# Refining an antibody Fv against an HNH domain protein

The starting design was an antibody Fv modelled against a helical face and a neighbouring loop of an HNH domain-containing protein from Microbacteriaceae.

Target sequence: MAGRDKSTKARQFRADMKAIWQAINQACGICGQATIDWDAPPNQPDSFELDHIHPLVRRPDLEFEPSNVRPSHHRCNRSRGAGRPMAVVGETSEAW

Starting Fv: VH: EVQLVESGGGLIQPGGSLRLSCAASGLDVSLNYMSWVRQAPGKGLEWVSVISPLGSTDYADSVKGRFTISRDNSKNTLYLQMNSLRAEDTAVYYCARLGLGTSSWGQGTLVTVSS VL: DIQMTQSPSSLSASVGDRVTITCQASQDISDDLNWYQQKPGKAPKLLIYDASRLQTGVPSRFSGSGSGTDFTFTISSLQPEDIATYYCQQDYSDSYTFGQGTRLEIK

Folding the sequences together gives this model.
Amino acid sequence: MAGRDKSTKARQFRADMKAIWQAINQACGICGQATIDWDAPPNQPDSFELDHIHPLVRRPDLEFEPSNVRPSHHRCNRSRGAGRPMAVVGETSEAW
Amino acid sequence: EVQLVESGGGLIQPGGSLRLSCAASGLDVSLNYMSWVRQAPGKGLEWVSVISPLGSTDYADSVKGRFTISRDNSKNTLYLQMNSLRAEDTAVYYCARLGLGTSSWGQGTLVTVSS
Amino acid sequence: DIQMTQSPSSLSASVGDRVTITCQASQDISDDLNWYQQKPGKAPKLLIYDASRLQTGVPSRFSGSGSGTDFTFTISSLQPEDIATYYCQQDYSDSYTFGQGTRLEIK
């Protein structure tokens, strides 16, 4: 698909979801702790990341579905690829 | 499955008021861009109003100042308050989730403004 | 508001024909242009979003192209069930304006 002004819609969606989650101090969807630093600059360990539950590479049709997104810590988002397995059936994230 | 069910349409005299309702299931009105779109008999689609997830609103010029979009998030319901109705407001009114590659529509409710 | 102008306002074609409908925006809307099909008495159905992306379940004979201000919708081989009115609609702004529609009939 051609890359162009898609980032504007993505930024607006991210900002809308962040504002909604910040208002209720939503817990990180990965670790379960309500410790996201909503005001931190990006790429800090506790800074906010928007996480797609079904990854975009597999479900691009769900990119802007609110039910397919959750907030996460930056560190939790990055650590998913570092070897922490996700639960397979009846999935629940355990708090750390 | 998304379902949007409009109600509140009917016959009203010019200058009158109506409130339309749209009961939603299968989506959360508080997390989506929700719109009203109308279609006069035999005519094309006309976007009327939108409310964003954060509650900001916008209106077509033809209804600005007369119509108010709102929602009750606890009831998962969208509203359109229509005041100072005119004959040209006669249309089927659709509740819709539009934008971002999505399209969900209700069945429509007819509003007839006639003396 | 962003004005959307469709051409033609109506057209008649035979089964199997290639059908082309155009839409012009009053300003640059990038590729934020959608195409809808509406049959009498029914709500509109989204066929194409973001100018060229085919919605799930929509037959591949439907396609869209363009960016900026000029957009084209094509049915590669017209079928009897494609009788409908077609609308373009921009979602570049929150004011989601529609074109005036193109009524398509079979000869």
């Amino acid at each position: 698909m051609a890359g162009r002004d898609k980032s504007t819609k993505a930024r607006q969606f991210r900002a809308d979801m962040k504002a909604i989650w910040q208002a209720i101090n939503q817990a990180c969807g990965i670790c379960g702790q309500a410790t996201i630093d909503w005001d931190a600059p990006p790429n800090q360990p506790d800074s906010f990341e928007l996480d797609h539950i079904h990854p975009l590479v597999r479900r691009p049709d769900l990119e802007f579905e609110p039910s397919n997104v959750r907030p996460s810590h930056h560190r939790c988002n990055r650590s998913r690829g570092a070897g922490r397995p996700m639960a397979v059936v009846g999935e629940t994230s355990e708090a750390w | 499955e998304v379902q949007l069910v409009e109600s509140g349409g009917g016959l009203i005299q010019p200058g009158g008021s109506l409130r339309l309702s749209c009961a939603a299931s299968g989506l959360d009105v508080s997390l989506n861009y929700m719109s009203w779109v109308r279609q006069a008999p035999g005519k094309g689609l006309e976007w009327v109003s939108v409310i964003s997830p954060l509650g900001s609103t916008d209106y077509a010029d033809s209804v600005k100042g007369r119509f108010t979009i709102s929602r009750d998030n606890s009831k998962n319901t969208l509203y359109l308050q229509m005041n100072s109705l005119r004959a040209e407001d006669t249309a089927v009114y659709y509740c819709a989730r539009l934008g971002l590659g999505t399209s969900s529509w209700g069945q429509g409710t007819l509003v007839t403004v006639s003396s | 508001d962003i004005q959307m102008t469709q051409s033609p306002s109506s057209l008649s074609a035979s089964v199997g024909d290639r059908v082309t409908i155009t839409c012009q925006a009053s300003q640059d809307i990038s590729d934020d242009l959608n195409w809808y099909q509406q049959k009498p008495g029914k709500a509109p159905k989204l066929l194409i979003y973001d100018a060229s992306r085919l919605q799930t379940g929509v037959p591949s004979r439907f396609s869209g192209s363009g960016s900026g201000t000029d957009f084209t919708f094509t049915i590669s081989s017209l079928q009897p069930e494609d009788i409908a009115t077609y609308y373009c609609q921009q979602d570049y702004s929150d004011s989601y304006t529609f074109g005036q529609g193109t009524r398509l009939e079979i000869k």

Residues are numbered sequentially along each chain, not by an antibody scheme. All structures and outcomes here were computed, with each mutation judged by comparing predicted interfaces, and nothing was measured.

VH supplied most of the nonpolar contact. VH Leu31 lay against target Ile20 and Pro66, VH Leu54 against target Asp16, Ala19 and Ile20, and VH Leu100 against target Lys9 and Phe64. VH Tyr33 hydrogen-bonded to target Asp16, and VH Arg97 paired with target Glu65. VL worked mainly through charge: its Asp32, Asp50 and Asp91 formed salt bridges with target Lys9, while its acidic residues also reached target Arg4 and Lys6.

## In and around VL CDR2

The first variant, VL Y49F, came out about level with the starting design in the prediction. This framework position had no lasting contact with the target as either residue, so the tyrosine hydroxyl probably had little to offer. Nearby, VL Asp50 gained some packing against target Lys9, but the parent sequence stayed as it was.

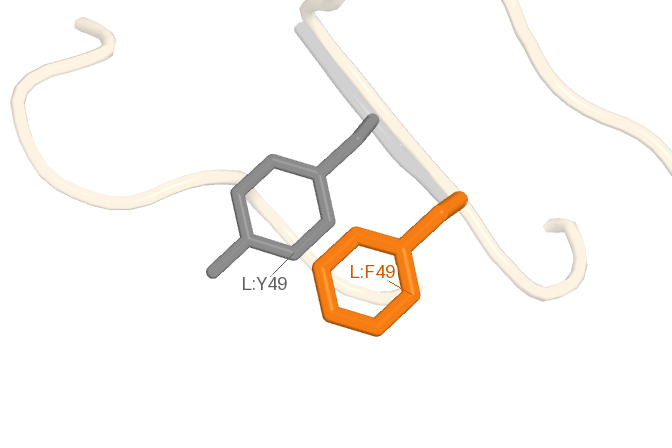
VL Y49F, with the old side chain in gray and the new one in orange; target residues, blue in these close-ups, are too distant to appear here. Here and below, any dashes link polar atoms that lie close in one sampled model; only those that persist from model to model count as bonds in the text.

VL T56R also made little predicted difference and was not kept. The threonine had not engaged the target, and the longer arginine came close to target Arg59. Like charges repel, though perhaps only weakly at an edge where water can screen them.

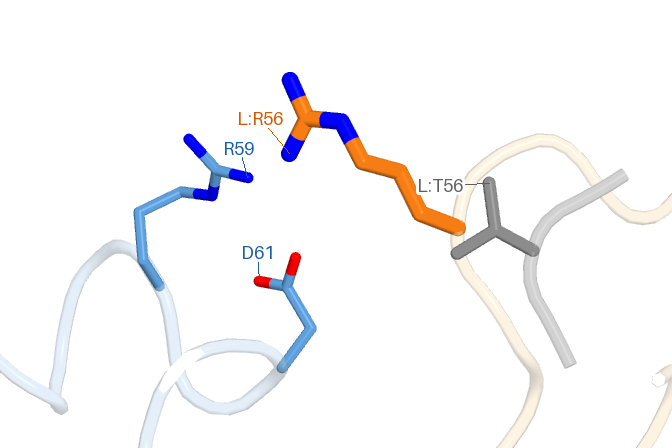
VL T56R with target Arg59 and Asp61.

## The first loops, VH CDR2 and VL CDR3

A variant combining VH S30R, VH L31M and VL S30T was far less likely to bind, by the model. Originally, VH Ser30 grazed target Ile20, VH Leu31 rested on target Ile20 and Pro66, and VL Ser30 brushed target Arg4 and Asp5. The mutated Fv could not be placed reliably, leaving no new contacts to read and no single mutation to blame.

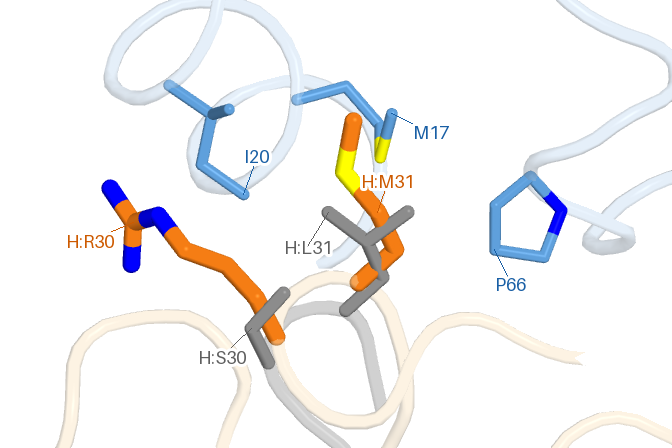
VH L31M and S30R with target Met17, Ile20 and Pro66.

VL D91Y fell far behind in the prediction. The aspartate had formed a salt bridge with target Lys9, and with tyrosine the model found no dependable binding arrangement. Losing the negative charge, adding a large ring beside the lysine, or both could account for this.

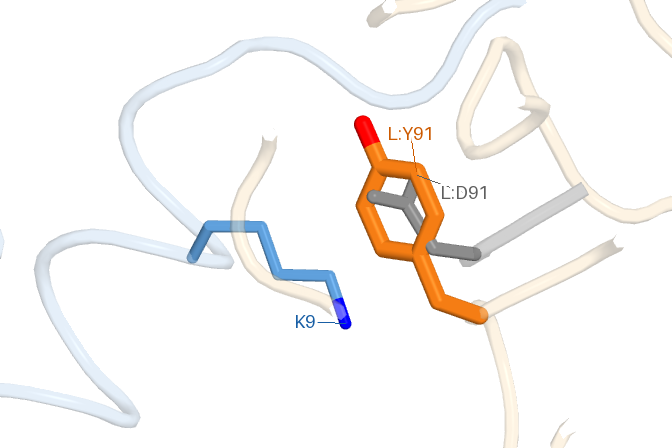
VL D91Y with target Lys9.

For VH L54F, the predicted effect was strongly negative. Leucine had fitted against target Asp16, Ala19 and Ile20, whereas the phenylalanine variant's position on the target was uncertain. Both side chains are hydrophobic, so shape was the likely issue: a rigid, flat ring may not sit on this part of the helix as a branched chain does.

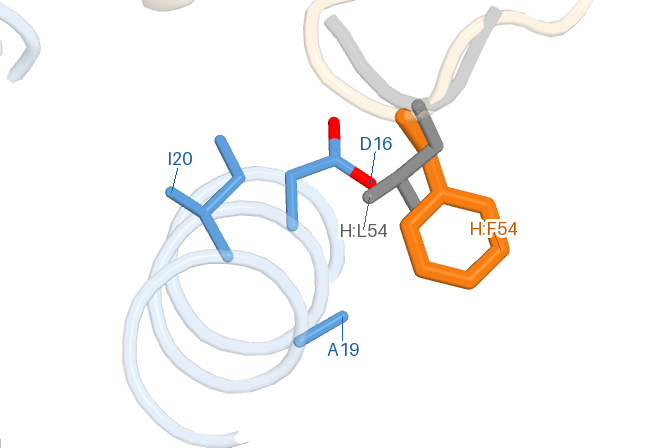
VH L54F with target Asp16, Ala19 and Ile20.

VL S30W gave a poorer predicted binder, though the drop was smaller. Serine had only skimmed target Arg4 and Asp5, yet tryptophan left the docking unresolved. So light a contact explains little, although a bulky indole may have crowded the target's N-terminal stretch.

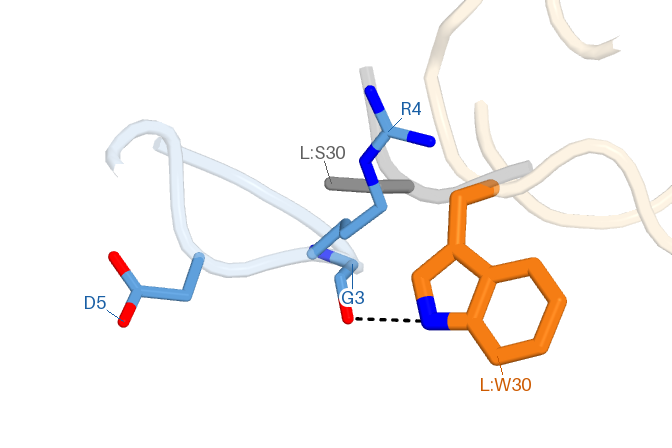
VL S30W with target Gly3, Arg4 and Asp5.

With VL Y92F, the prediction hardly moved. Tyrosine had made no consistent contact, while phenylalanine leaned against target Arg4. Aromatic rings can pair well with arginine, but this contact brought no clear benefit, and the starting design remained the parent sequence.

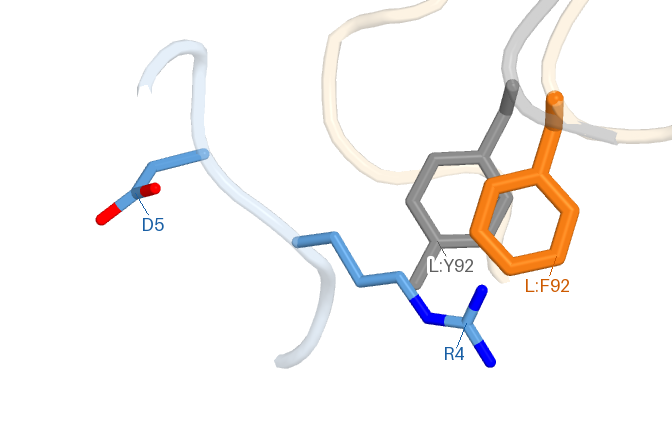
VL Y92F with target Arg4 and Asp5.

## VH CDR3 and the VL rim

VH L100F came out ahead in the prediction and became the parent sequence. Leucine had touched target Lys9 and Phe64; phenylalanine kept both and also reached target Gln12 and Phe13. The ring probably filled the space between helix and loop more completely, with the target's own phenylalanines as suitable neighbours. The same substitution had fared badly at VH position 54, so the value of a ring depended on its surroundings.

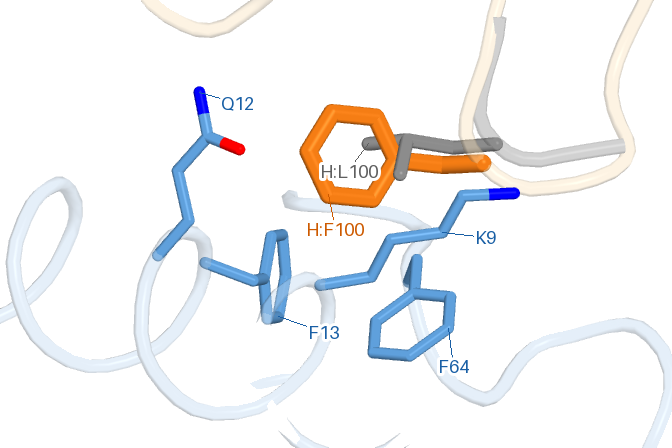
VH L100F with target Lys9, Gln12, Phe13 and Phe64.

Together, VL T56R, Y92Q and D94Q made a better predicted binder, and all were carried forward. VL Arg56 again sat near target Arg59, but now also formed a salt bridge with target Asp61. Neither glutamine held a contact, where VL Tyr92 had made none and VL Asp94 had just brushed target Gln12. The salt bridge is a plausible contributor, but T56R alone had been neutral in the earlier background, so the gain belongs to the set.

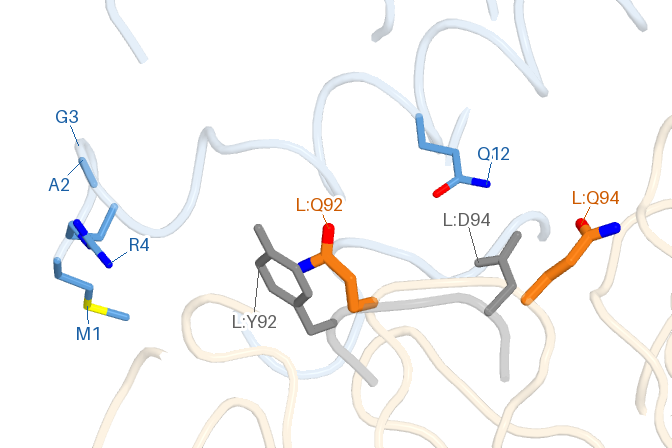
VL Y92Q and D94Q with target Met1, Ala2, Gly3, Arg4 and Gln12.

## Along the target helix, from Ile20 to Lys9

VH L31W was much less likely to bind, by the model. Leucine had spanned target Ile20 and Pro66, and tryptophan left the complex without a trustworthy arrangement. The indole was probably too large for a spot that leucine already filled.

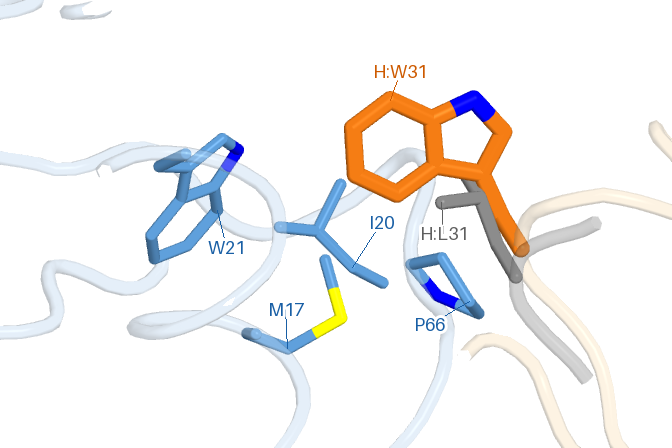
VH L31W with target Met17, Ile20, Trp21 and Pro66.

The combination of VH F100W, VL S30Q and VL D91Y landed far behind in the prediction. It replaced the ring nestled among target Lys9, Gln12, Phe13 and Phe64, a serine grazing target Arg4, and an aspartate paired with target Lys9. No reliable complex emerged. D91Y had been very damaging alone and could have sufficed here, so the variant said little about tryptophan at VH position 100.

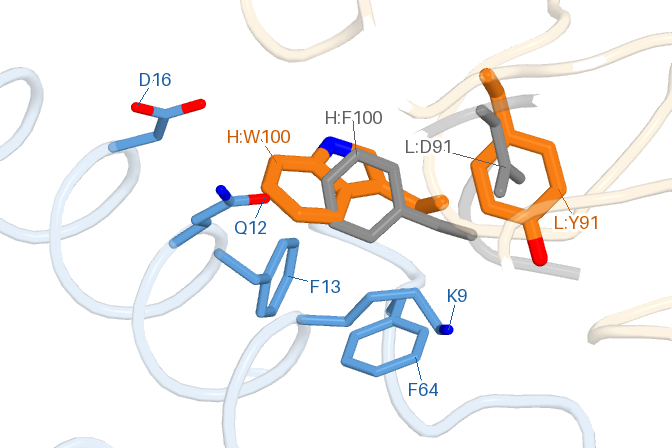
VH F100W and VL D91Y with target Lys9, Gln12, Phe13, Asp16 and Phe64.

The predicted effect of VL D50Y was roughly neutral, and it was not adopted. The aspartate's salt bridge to target Lys9 gave way to a tyrosine resting on target Phe64, and the Fv shifted. VL Asp91 gained a backbone hydrogen bond with target Lys9, while VL Asp32 lost its salt bridge to that lysine and VH Leu54 lost touch with target Ile20. Gains and losses apparently cancelled, making this aspartate more replaceable than VL Asp91.

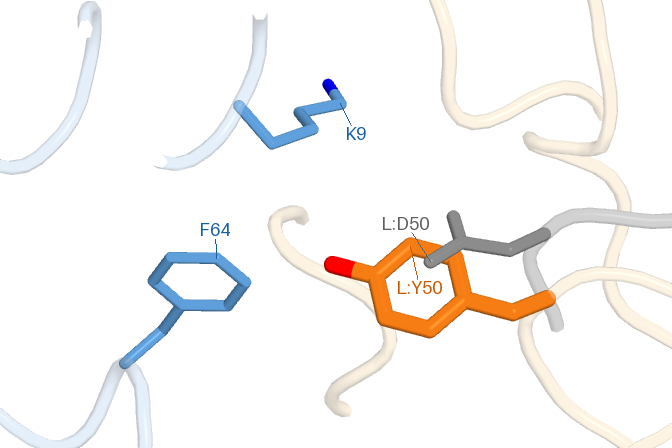
VL D50Y with target Lys9 and Phe64.

VH Y33V, VH P53W and VL S30F together produced a much poorer predicted binder. In the parent sequence, VH Tyr33 hydrogen-bonded to target Gln12 and Asp16 and lay against the latter. VH Pro53 lightly touched target Asp16 and Ile20, and VL Ser30 did the same with target Arg4. The variant could not be docked with any certainty. Valine cannot make tyrosine's side-chain hydrogen bonds, and the other mutations added considerable bulk, but their effects could not be separated.

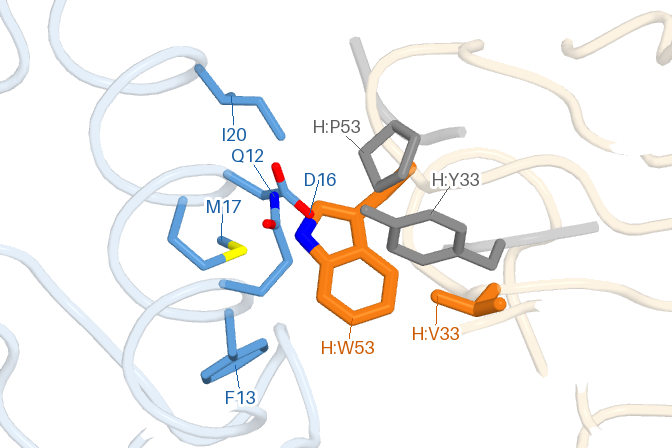
VH P53W and Y33V with target Gln12, Phe13, Asp16, Met17 and Ile20.

## Around target Phe64 and Pro60

VH G101N had a positive predicted effect and joined the parent sequence. Glycine had made no stable contact, while asparagine hydrogen-bonded to target Lys9 and settled against target Phe64. Its small amide can accept a hydrogen bond from lysine without adding charge to an already acidic cluster. The Fv also shifted, so some of the benefit may have come from the new seating.

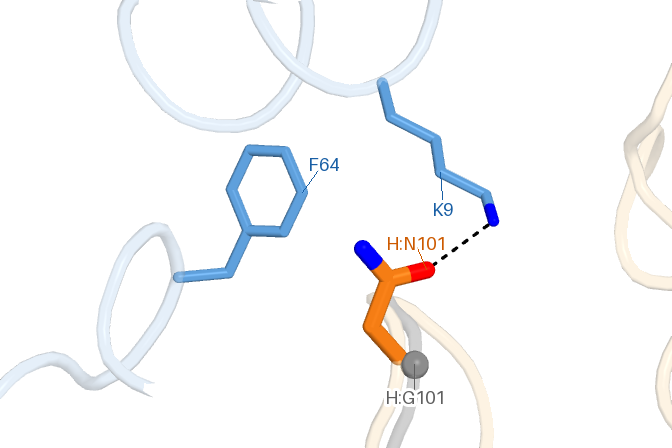
VH G101N with target Lys9 and Phe64.

A variant carrying VH L31I, L54K and F100E came out far behind in the prediction. The leucines had both contacted target Ile20, with VH Leu31 also on target Pro66 and VH Leu54 on target Ala19, while VH Phe100 had occupied the site by target Phe13 and Phe64. Afterwards, the model could not settle on a placement. Putting charges on largely nonpolar surfaces is a likely cause, since they must shed water to fit, but no mutation was isolated.

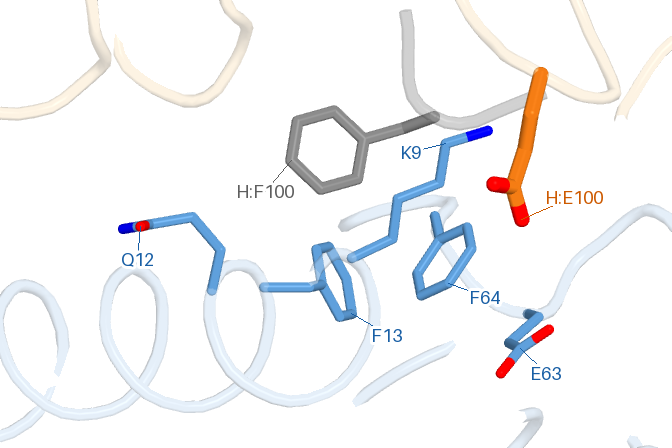
VH F100E, laid onto the parent's pose, with target Lys9, Gln12, Phe13, Glu63 and Phe64.

VL R53G finished about even with the parent sequence in the prediction and was not kept. By this stage the arginine only grazed target Met1 and Pro60, and glycine made no lasting contact. That side chain appeared to contribute little.

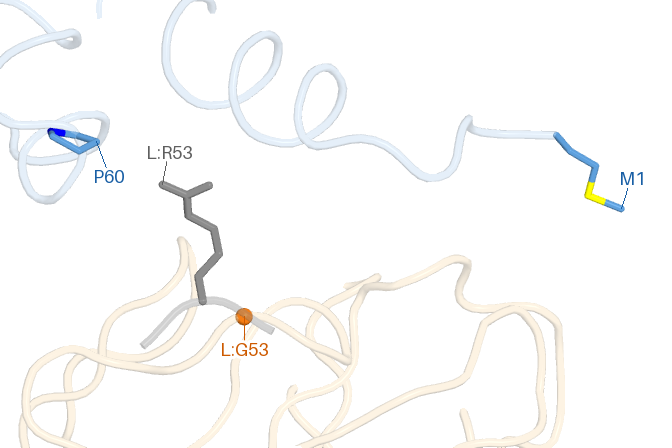
VL R53G with target Met1 and Pro60.

## What this target asks of a binder

The best design carried VH L100F and G101N with VL T56R, Y92Q and D94Q. It was a far better predicted binder than the starting Fv, with a confidently modelled interface.

Final Fv: VH: EVQLVESGGGLIQPGGSLRLSCAASGLDVSLNYMSWVRQAPGKGLEWVSVISPLGSTDYADSVKGRFTISRDNSKNTLYLQMNSLRAEDTAVYYCARLGFNTSSWGQGTLVTVSS VL: DIQMTQSPSSLSASVGDRVTITCQASQDISDDLNWYQQKPGKAPKLLIYDASRLQRGVPSRFSGSGSGTDFTFTISSLQPEDIATYYCQQDQSQSYTFGQGTRLEIK

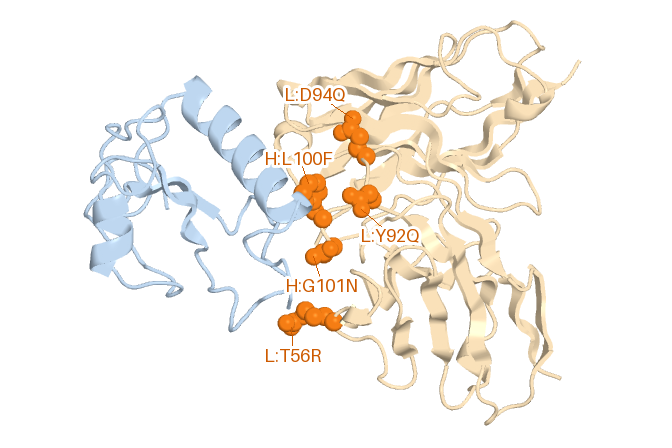
The final complex, with the target in pale blue, the Fv in pale orange and the side chains that differ from the start as orange spheres.

The predictions favored an interface centred on target Lys9, Phe13 and Phe64. Phenylalanine suited VH position 100, with a small hydrogen-bond acceptor, asparagine, at VH 101. Aspartates at VL 32, 50 and 91 met the lysine's charge; swapping in tyrosine was tolerated at VL 50 but very costly at VL 91.

Around target Ala19, Ile20 and Pro66, the model preferred leucine at VH 31 and 54. The best design also kept VH Tyr33 bonded to target Asp16, with VH Arg97 and VL Arg56 paired to target Glu65 and Asp61, though none was shown individually to be necessary. VL positions 49, 53 and 92 were more forgiving.

The predictions argued against large aromatics at VH 31, VH 54 and VL 30 and, less directly, against charges at the nonpolar VH contacts or the loss of VH Tyr33.